Student: The target is a DUF1636 domain-containing protein from Hyphomicrobiales: MMPDAPTPYVLQVCRGCQLPAHEGTDRSPTDGERVIALCRRLLDENEFGVAFVIREYPCLGGCNRRCRLSFGGPGMWSWLIGDIDPEKDGPFIVETLRAWLAAENGLIPKPERSKRLVAKALGRVPPL

The starting minibinder is: GSSDNLRAVVQLKKSKKRKNHFWIVVALENAKGQRERFYALWPKKKAKRLYRKIKKRVDEIVAQGGSKDEASYHVSEVFMNN

Predicted structure:
């Protein structure tokens, strides 16, 4: 089989989370579902030079840093970030994905991490 | 051979904002209500090719009584290898 395009990159989103301000409400769509919709819109509106697949999950773990988003790709450090606000954080997500893609293997050098990324990053995992 | 009662929807939708791009949307759910969804945006030619490949594979798995996890594995495999 001949490859036609580069291996896709992945955005993974908790679908079931609610921001702390909406905790305990029966809100639909959930804030996690709104983050999924945001990611779809960002991919429609922005060219990243790679293909992304968005996968939804009911929960990515940890309940106190909502909402959560992870990103990974071939040969890349994967990152888990939290405190994502679907109303406010679109520009932050785009900026972060661009910095991640520009880094040699997705390890954004410490001096190049935005203050917002430092605050929201929950962890990262080496490339497989 | 599974009694998972897999329900699957595979859609191809034109992007409103990216010229000559289509979304592939895959929604998988079993009788227990366990759900997975994939959303991928591709240029028209690749999107149509991958859509047909995924649709065929998912339909075969459903027809054979396969599980949601089996379908999910193969959908992931198609995306990651193409």

Tutor: All structures and binding changes here are computed, and none has been checked by measurement.

Student: What happens if the binder changes Trp23 to His, Arg37 to Ser and Asn82 to Gln?

Tutor: Predicted binding is weaker. Trp23 lies against the target's Arg40, Leu43 and Asp44, hydrogen-bonding to the last, while the smaller His only grazes Asp44. Ser37 makes hydrogen bonds but loses the backbone pairing with target Glu56. Either loss could matter.

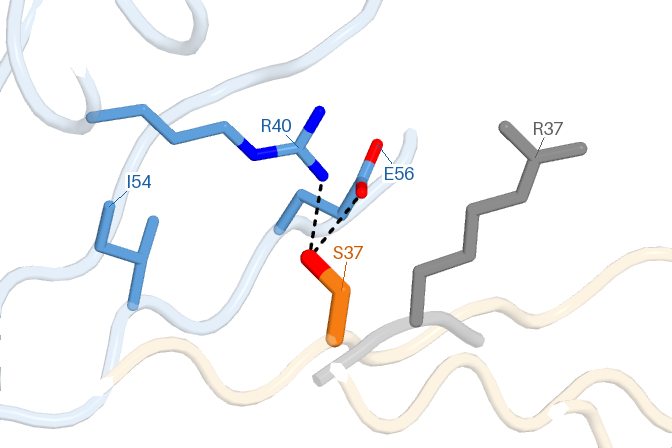
Arg37 to Ser near target Arg40 and Glu56, with the old side chain gray, the new orange and target residues blue. Each close-up shows one of several predicted models, with close polar atoms joined by dashes; the text follows the consensus of the predictions, so the two can differ.

Student: And Lys17 to Leu with Arg35 to Glu?

Tutor: That is expected to hurt. Leu17 cannot keep the salt bridge to target Glu45. Glu35 pairs with target Arg15 but gives up the bridge to Glu56, apparently a poor trade overall.

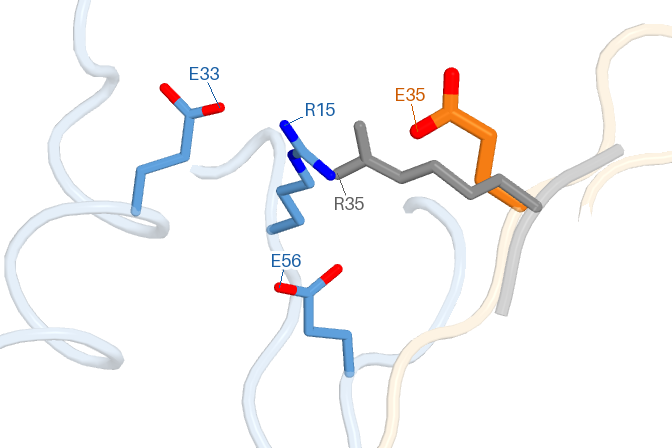
Arg35 to Glu near target Arg15, Glu33 and Glu56.

Student: What about Trp23 to Phe, Phe38 to Tyr and Tyr39 to Phe?

Tutor: This mutant is less likely to bind, by the model, and has no reliable placement. Phe23 lacks the ring NH that can bond to target Asp44, a possible cause, though the substitutions aren't separated.

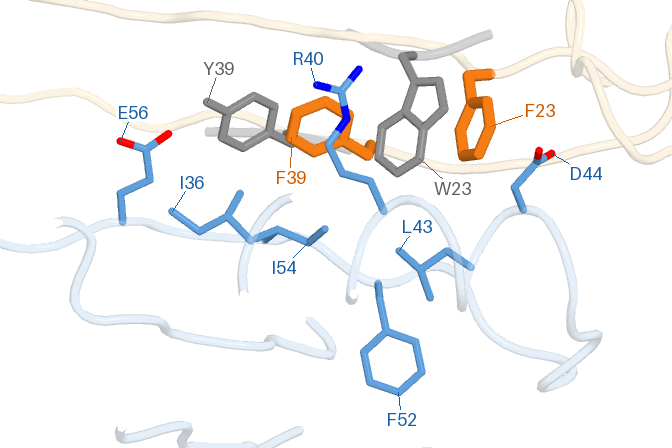
Tyr39 to Phe and Trp23 to Phe near target Ile36, Arg40, Leu43 and Asp44.

Student: Ser15 to Leu, Leu41 to Ala and Phe79 to Leu?

Tutor: They are predicted to be deleterious, with uncertain docking. Ser15's hydrogen bond to target Asp44 becomes impossible, and the side chains touching target Leu43 and Val53 both shrink.

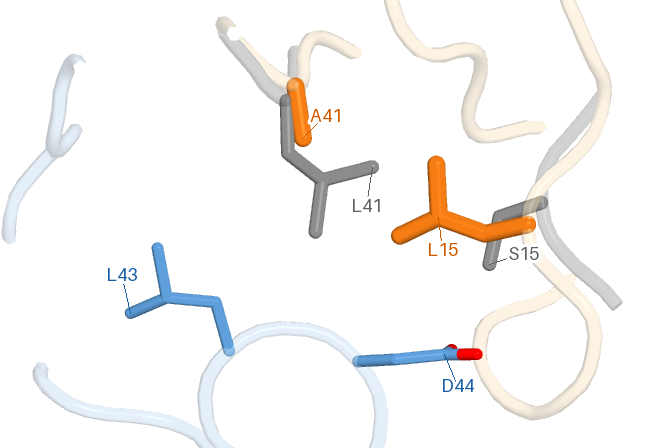
Leu41 to Ala and Ser15 to Leu near target Leu43 and Asp44.

Student: How about Tyr39 to Ile, Leu41 to Trp and Trp42 to Glu?

Tutor: Predicted binding is much weaker, and no convincing complex forms. The originals, all on the binder's third strand, cover the target's Ile36, Arg40, Ile54, Leu43 and Ala51. Changing shape and adding charge probably spoils that largely nonpolar fit.

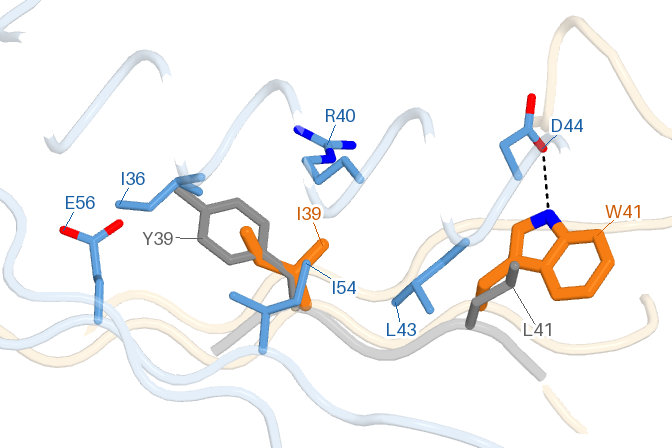
Tyr39 to Ile and Leu41 to Trp near target Ile36, Leu43 and Ile54.

Student: Arg37 to His alone?

Tutor: It is expected to hurt. The binder shifts, so that position 37 pairs its backbone with target Ile54 instead of Glu56, and Ser15 loses its bond to target Asp44. The original strand alignment seems preferable.

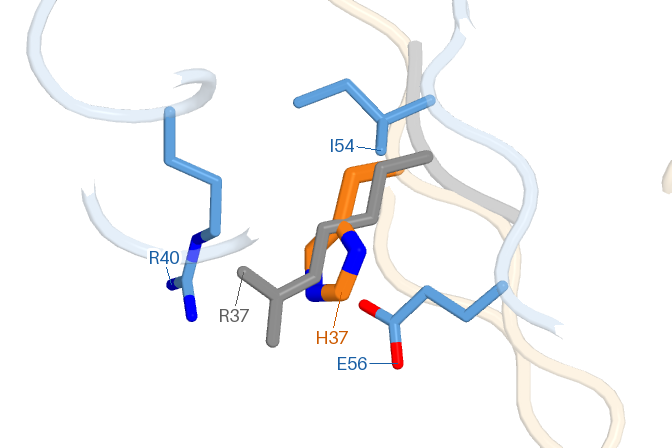
Arg37 to His near target Arg40, Ile54 and Glu56, with the old binder laid onto the new pose.

Student: Tyr39 to Arg?

Tutor: The mutant is far less likely to bind, by the model, which cannot place it with confidence. The tyrosine ring rests among target Ile36, Ile54 and Arg40, so a positive charge probably suits neither the greasy neighbours nor the basic one.

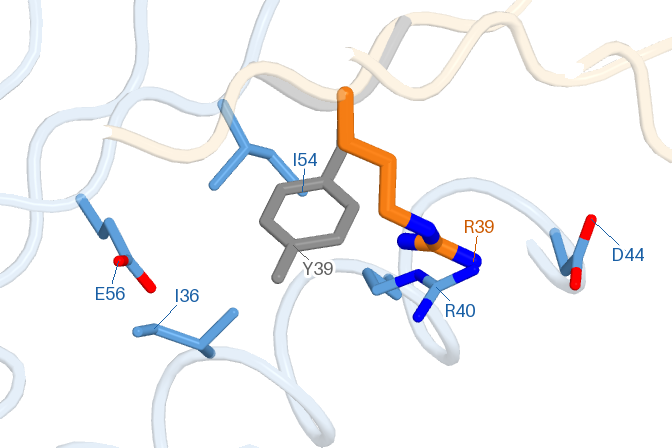
Tyr39 to Arg near target Ile36, Arg40 and Ile54, laid onto the earlier pose.

Student: Arg18 to Glu, Glu36 to Arg and Ser76 to Thr?

Tutor: They are predicted to be strongly deleterious, leaving no dependable arrangement. Arg18 bonds to the backbone of target Leu43 and Asn46 in an acidic loop region, and Glu36 pairs with target Arg55. Both reversals would plausibly bring like charges together.

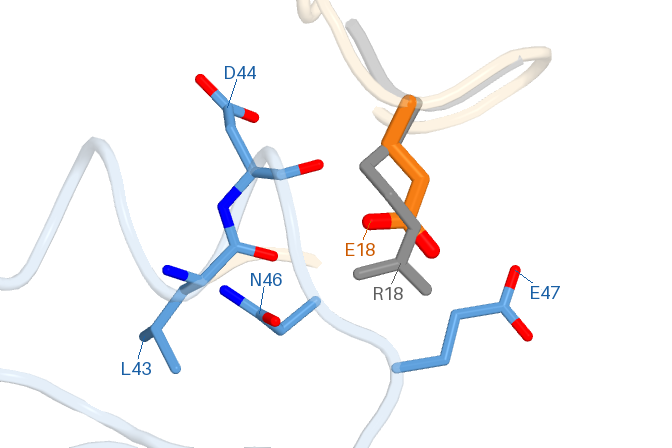
Arg18 to Glu near target Leu43, Asp44, Asn46 and Glu47, laid onto the earlier pose.

Student: Tyr39 to Phe with Ser76 to Asn?

Tutor: Predicted binding is stronger, and this becomes the baseline. Phe39 keeps the contacts with target Ile36, Arg40 and Ile54, including backbone pairing, so the hydroxyl looks dispensable. Asn76, like Ser, just brushes target Arg55, and binder Arg37 gains a salt bridge to Glu56. Neither substitution can take sole credit.

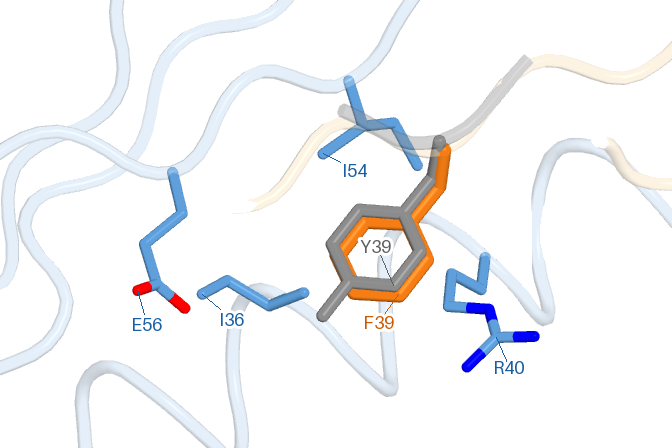
Tyr39 to Phe near target Ile36, Arg40 and Ile54.

Student: What does Ala40 to Arg do?

Tutor: It is expected to help, and is carried forward. Alanine touches target Val53, while arginine also reaches Pro8. Its long aliphatic stem may compensate for the contacts that neighbouring Leu41 and Trp42 lose.

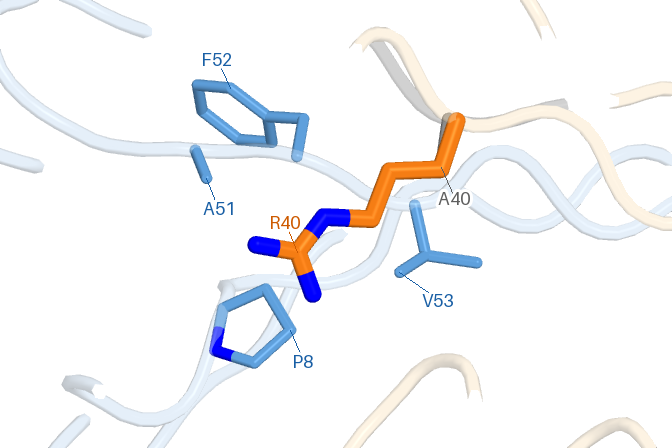
Ala40 to Arg near target Pro8 and Val53.

Student: Lys17 to Arg, Arg37 to Lys and Lys46 to Gln?

Tutor: Predicted binding is weaker. Arg17 gains a salt bridge to target Glu45, but Lys37 loses the one to Glu56, and Gln46 drops a faint contact with target Ala5. Positive charge alone may not suffice at 37.

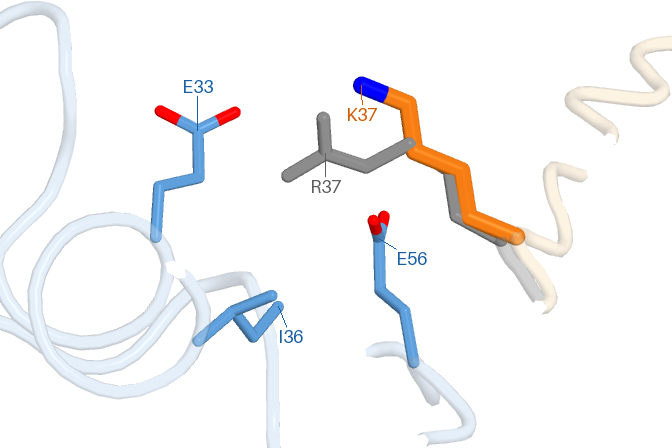
Arg37 to Lys near target Glu33, Ile36 and Glu56.

Student: Phe39 back to Tyr, with Arg40 to Lys and Trp42 to Tyr?

Tutor: That is expected to hurt badly. The binder docks differently: Tyr39 pairs with the backbone of target Phe52 instead of Ile54, and Lys40 meets Ala51 instead of Pro8 and Val53. The strand appears to have slipped.

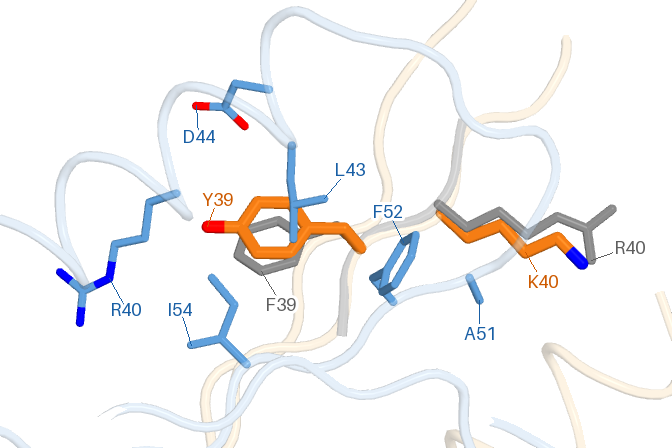
Phe39 to Tyr and Arg40 to Lys near target Ala51, Phe52 and Ile54, with the old binder laid onto the new pose.

Student: Lys13 to Ser?

Tutor: It is predicted to be neutral, so the baseline stays. Serine removes a positive charge near the target's Arg40, but binder Arg18 loses hydrogen bonds to the target backbone, perhaps cancelling any benefit.

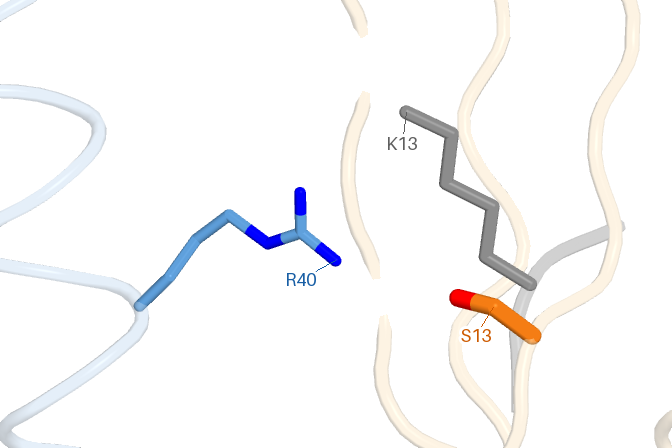
Lys13 to Ser near target Arg40.

Student: Trp23 to Tyr?

Tutor: This mutant is much less likely to bind, by the model, and its position is unresolved. Tryptophan, on the second strand, spans target Arg40, Leu43, Asp44 and Ile54 while bonding to Asp44. A single ring probably cannot do both jobs.

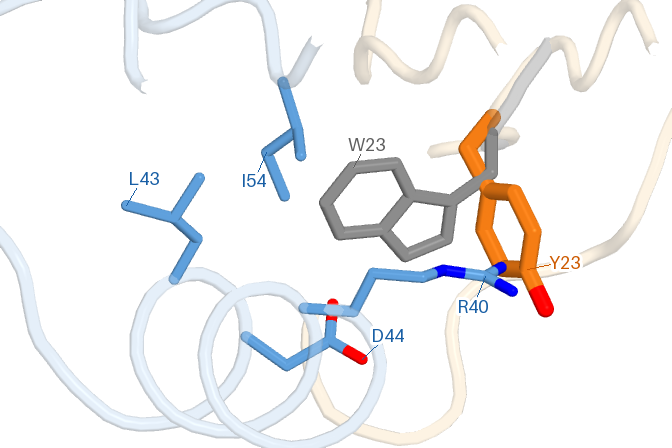
Trp23 to Tyr near target Arg40, Leu43, Asp44 and Ile54, laid onto the earlier pose.

Student: Phe38 to Leu with Tyr73 to Arg?

Tutor: Predicted binding is about the same, and neither is kept. Leucine still leans on target Arg55, suggesting a ring is optional, although binder Glu36 loses its bridge to that residue. Position 73 makes no lasting contact either way.

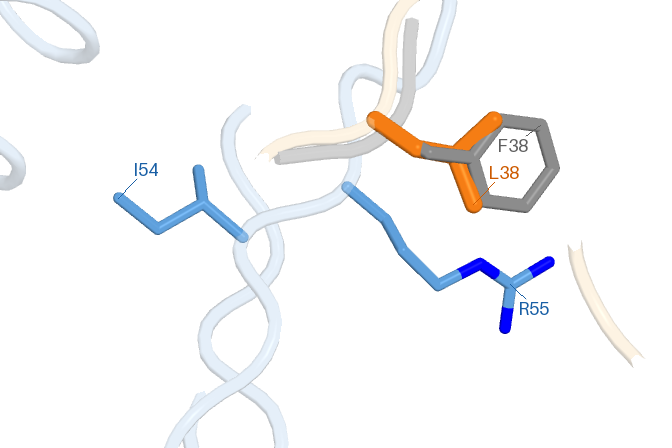
Phe38 to Leu near target Ile54 and Arg55.

Student: Arg35 to Asn, Arg40 to Ile and Met80 to Gly?

Tutor: They are predicted to be highly deleterious, with no trustworthy docking. Asn cannot make Arg35's salt bridges to target Glu33 and Glu56, and Ile has less reach than Arg. Glycine removes the side chain covering target Pro8 and Val10 and may loosen its helix.

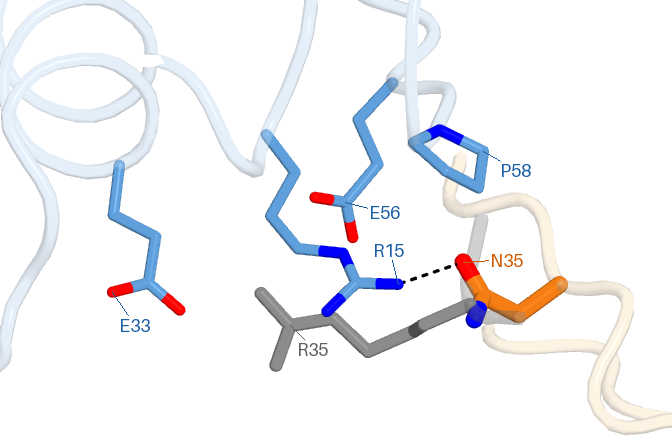
Arg35 to Asn near target Arg15, Glu33 and Glu56.

Student: Arg37 to Ala, Phe39 to Leu and Met80 to Val?

Tutor: The mutant is less likely to bind, by the model. Backbone pairing survives and Leu39 keeps the same neighbours, but Ala37 has no bridge to target Glu56, and Val80 leaves target Val10 and only skims Pro8. Those losses may explain it.

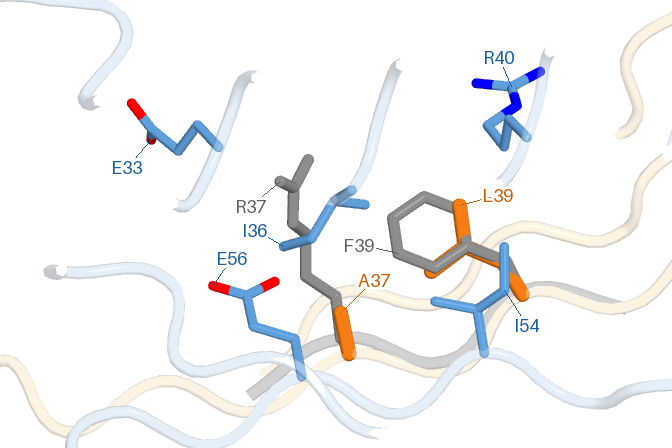
Phe39 to Leu and Arg37 to Ala near target Ile36, Ile54 and Glu56.

Student: Lys13 to Ser, Phe22 to Tyr and Asn81 to Lys?

Tutor: Together they are predicted to be beneficial, and become the baseline. Ser13 again removes the charge near target Arg40, but was neutral alone. Tyr22 stays off the target, Lys81 hardly reaches target Ala5, and binder Arg18 settles against Glu47. The contacts don't clearly explain the gain.

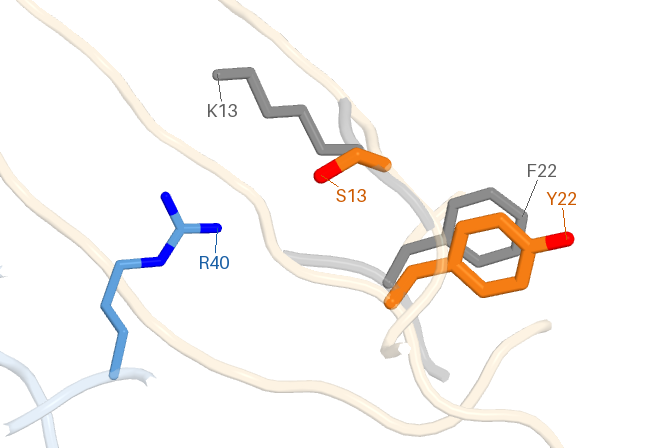
Lys13 to Ser and Phe22 to Tyr, with target Arg40.

Student: Trp23 to Phe, Arg37 to Ile and Lys46 to Leu?

Tutor: Predicted binding is far weaker, with no credible complex. The side chains that bond to target Asp44 and Glu56 both become purely nonpolar, which probably accounts for the drop.

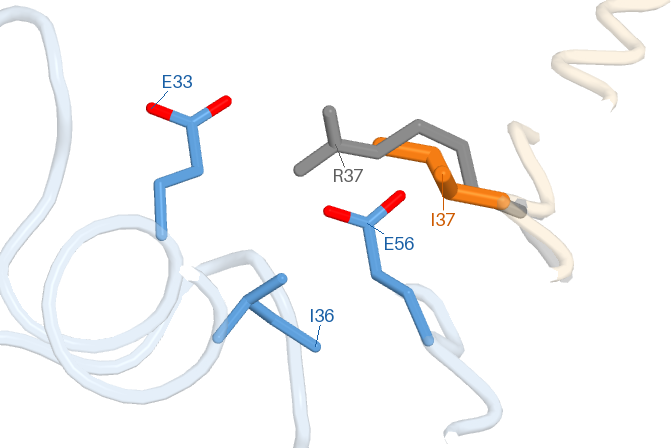
Arg37 to Ile near target Glu33, Ile36 and Glu56, laid onto the earlier pose.

Student: Which design is best overall?

Tutor: The one carrying Lys13 to Ser, Phe22 to Tyr, Tyr39 to Phe, Ala40 to Arg, Ser76 to Asn and Asn81 to Lys. Its predicted binding is much stronger than the start's, with a confidently modelled interface in which Asn76 now hydrogen-bonds to target Arg55.

Its sequence is: GSSDNLRAVVQLSKSKKRKNHYWIVVALENAKGQRERFFRLWPKKKAKRLYRKIKKRVDEIVAQGGSKDEASYHVNEVFMKN

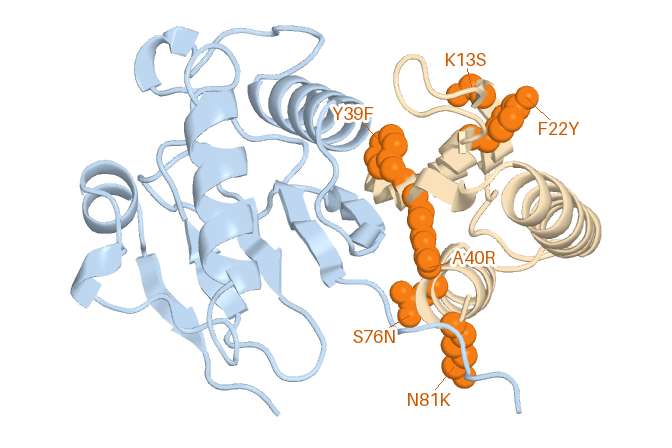
The final complex, with the target pale blue, the binder pale orange and changed side chains as orange spheres.

Student: So what does this target want?

Tutor: The predictions favor a binder strand whose backbone pairs with target Ile54 and Glu56. On it, they favor an uncharged ring at 39, against target Ile36, Arg40 and Ile54, and a long arginine at 40, over Pro8 and Val53. Beside it, Trp23 covers target Leu43 and bonds to Asp44, while Phe79 and Met80 supply nonpolar bulk around target Val53, Pro8 and Val10.

They also favor matched charges: binder Arg35 and Arg37 toward Glu33 and Glu56, Arg18 toward Glu47, and Glu36 toward Arg55, though several of these were only changed in combination. They disfavor smaller rings at 23, positive charge at 39, replacing Arg37, reversing those charges, and anything that slides the strand out of register.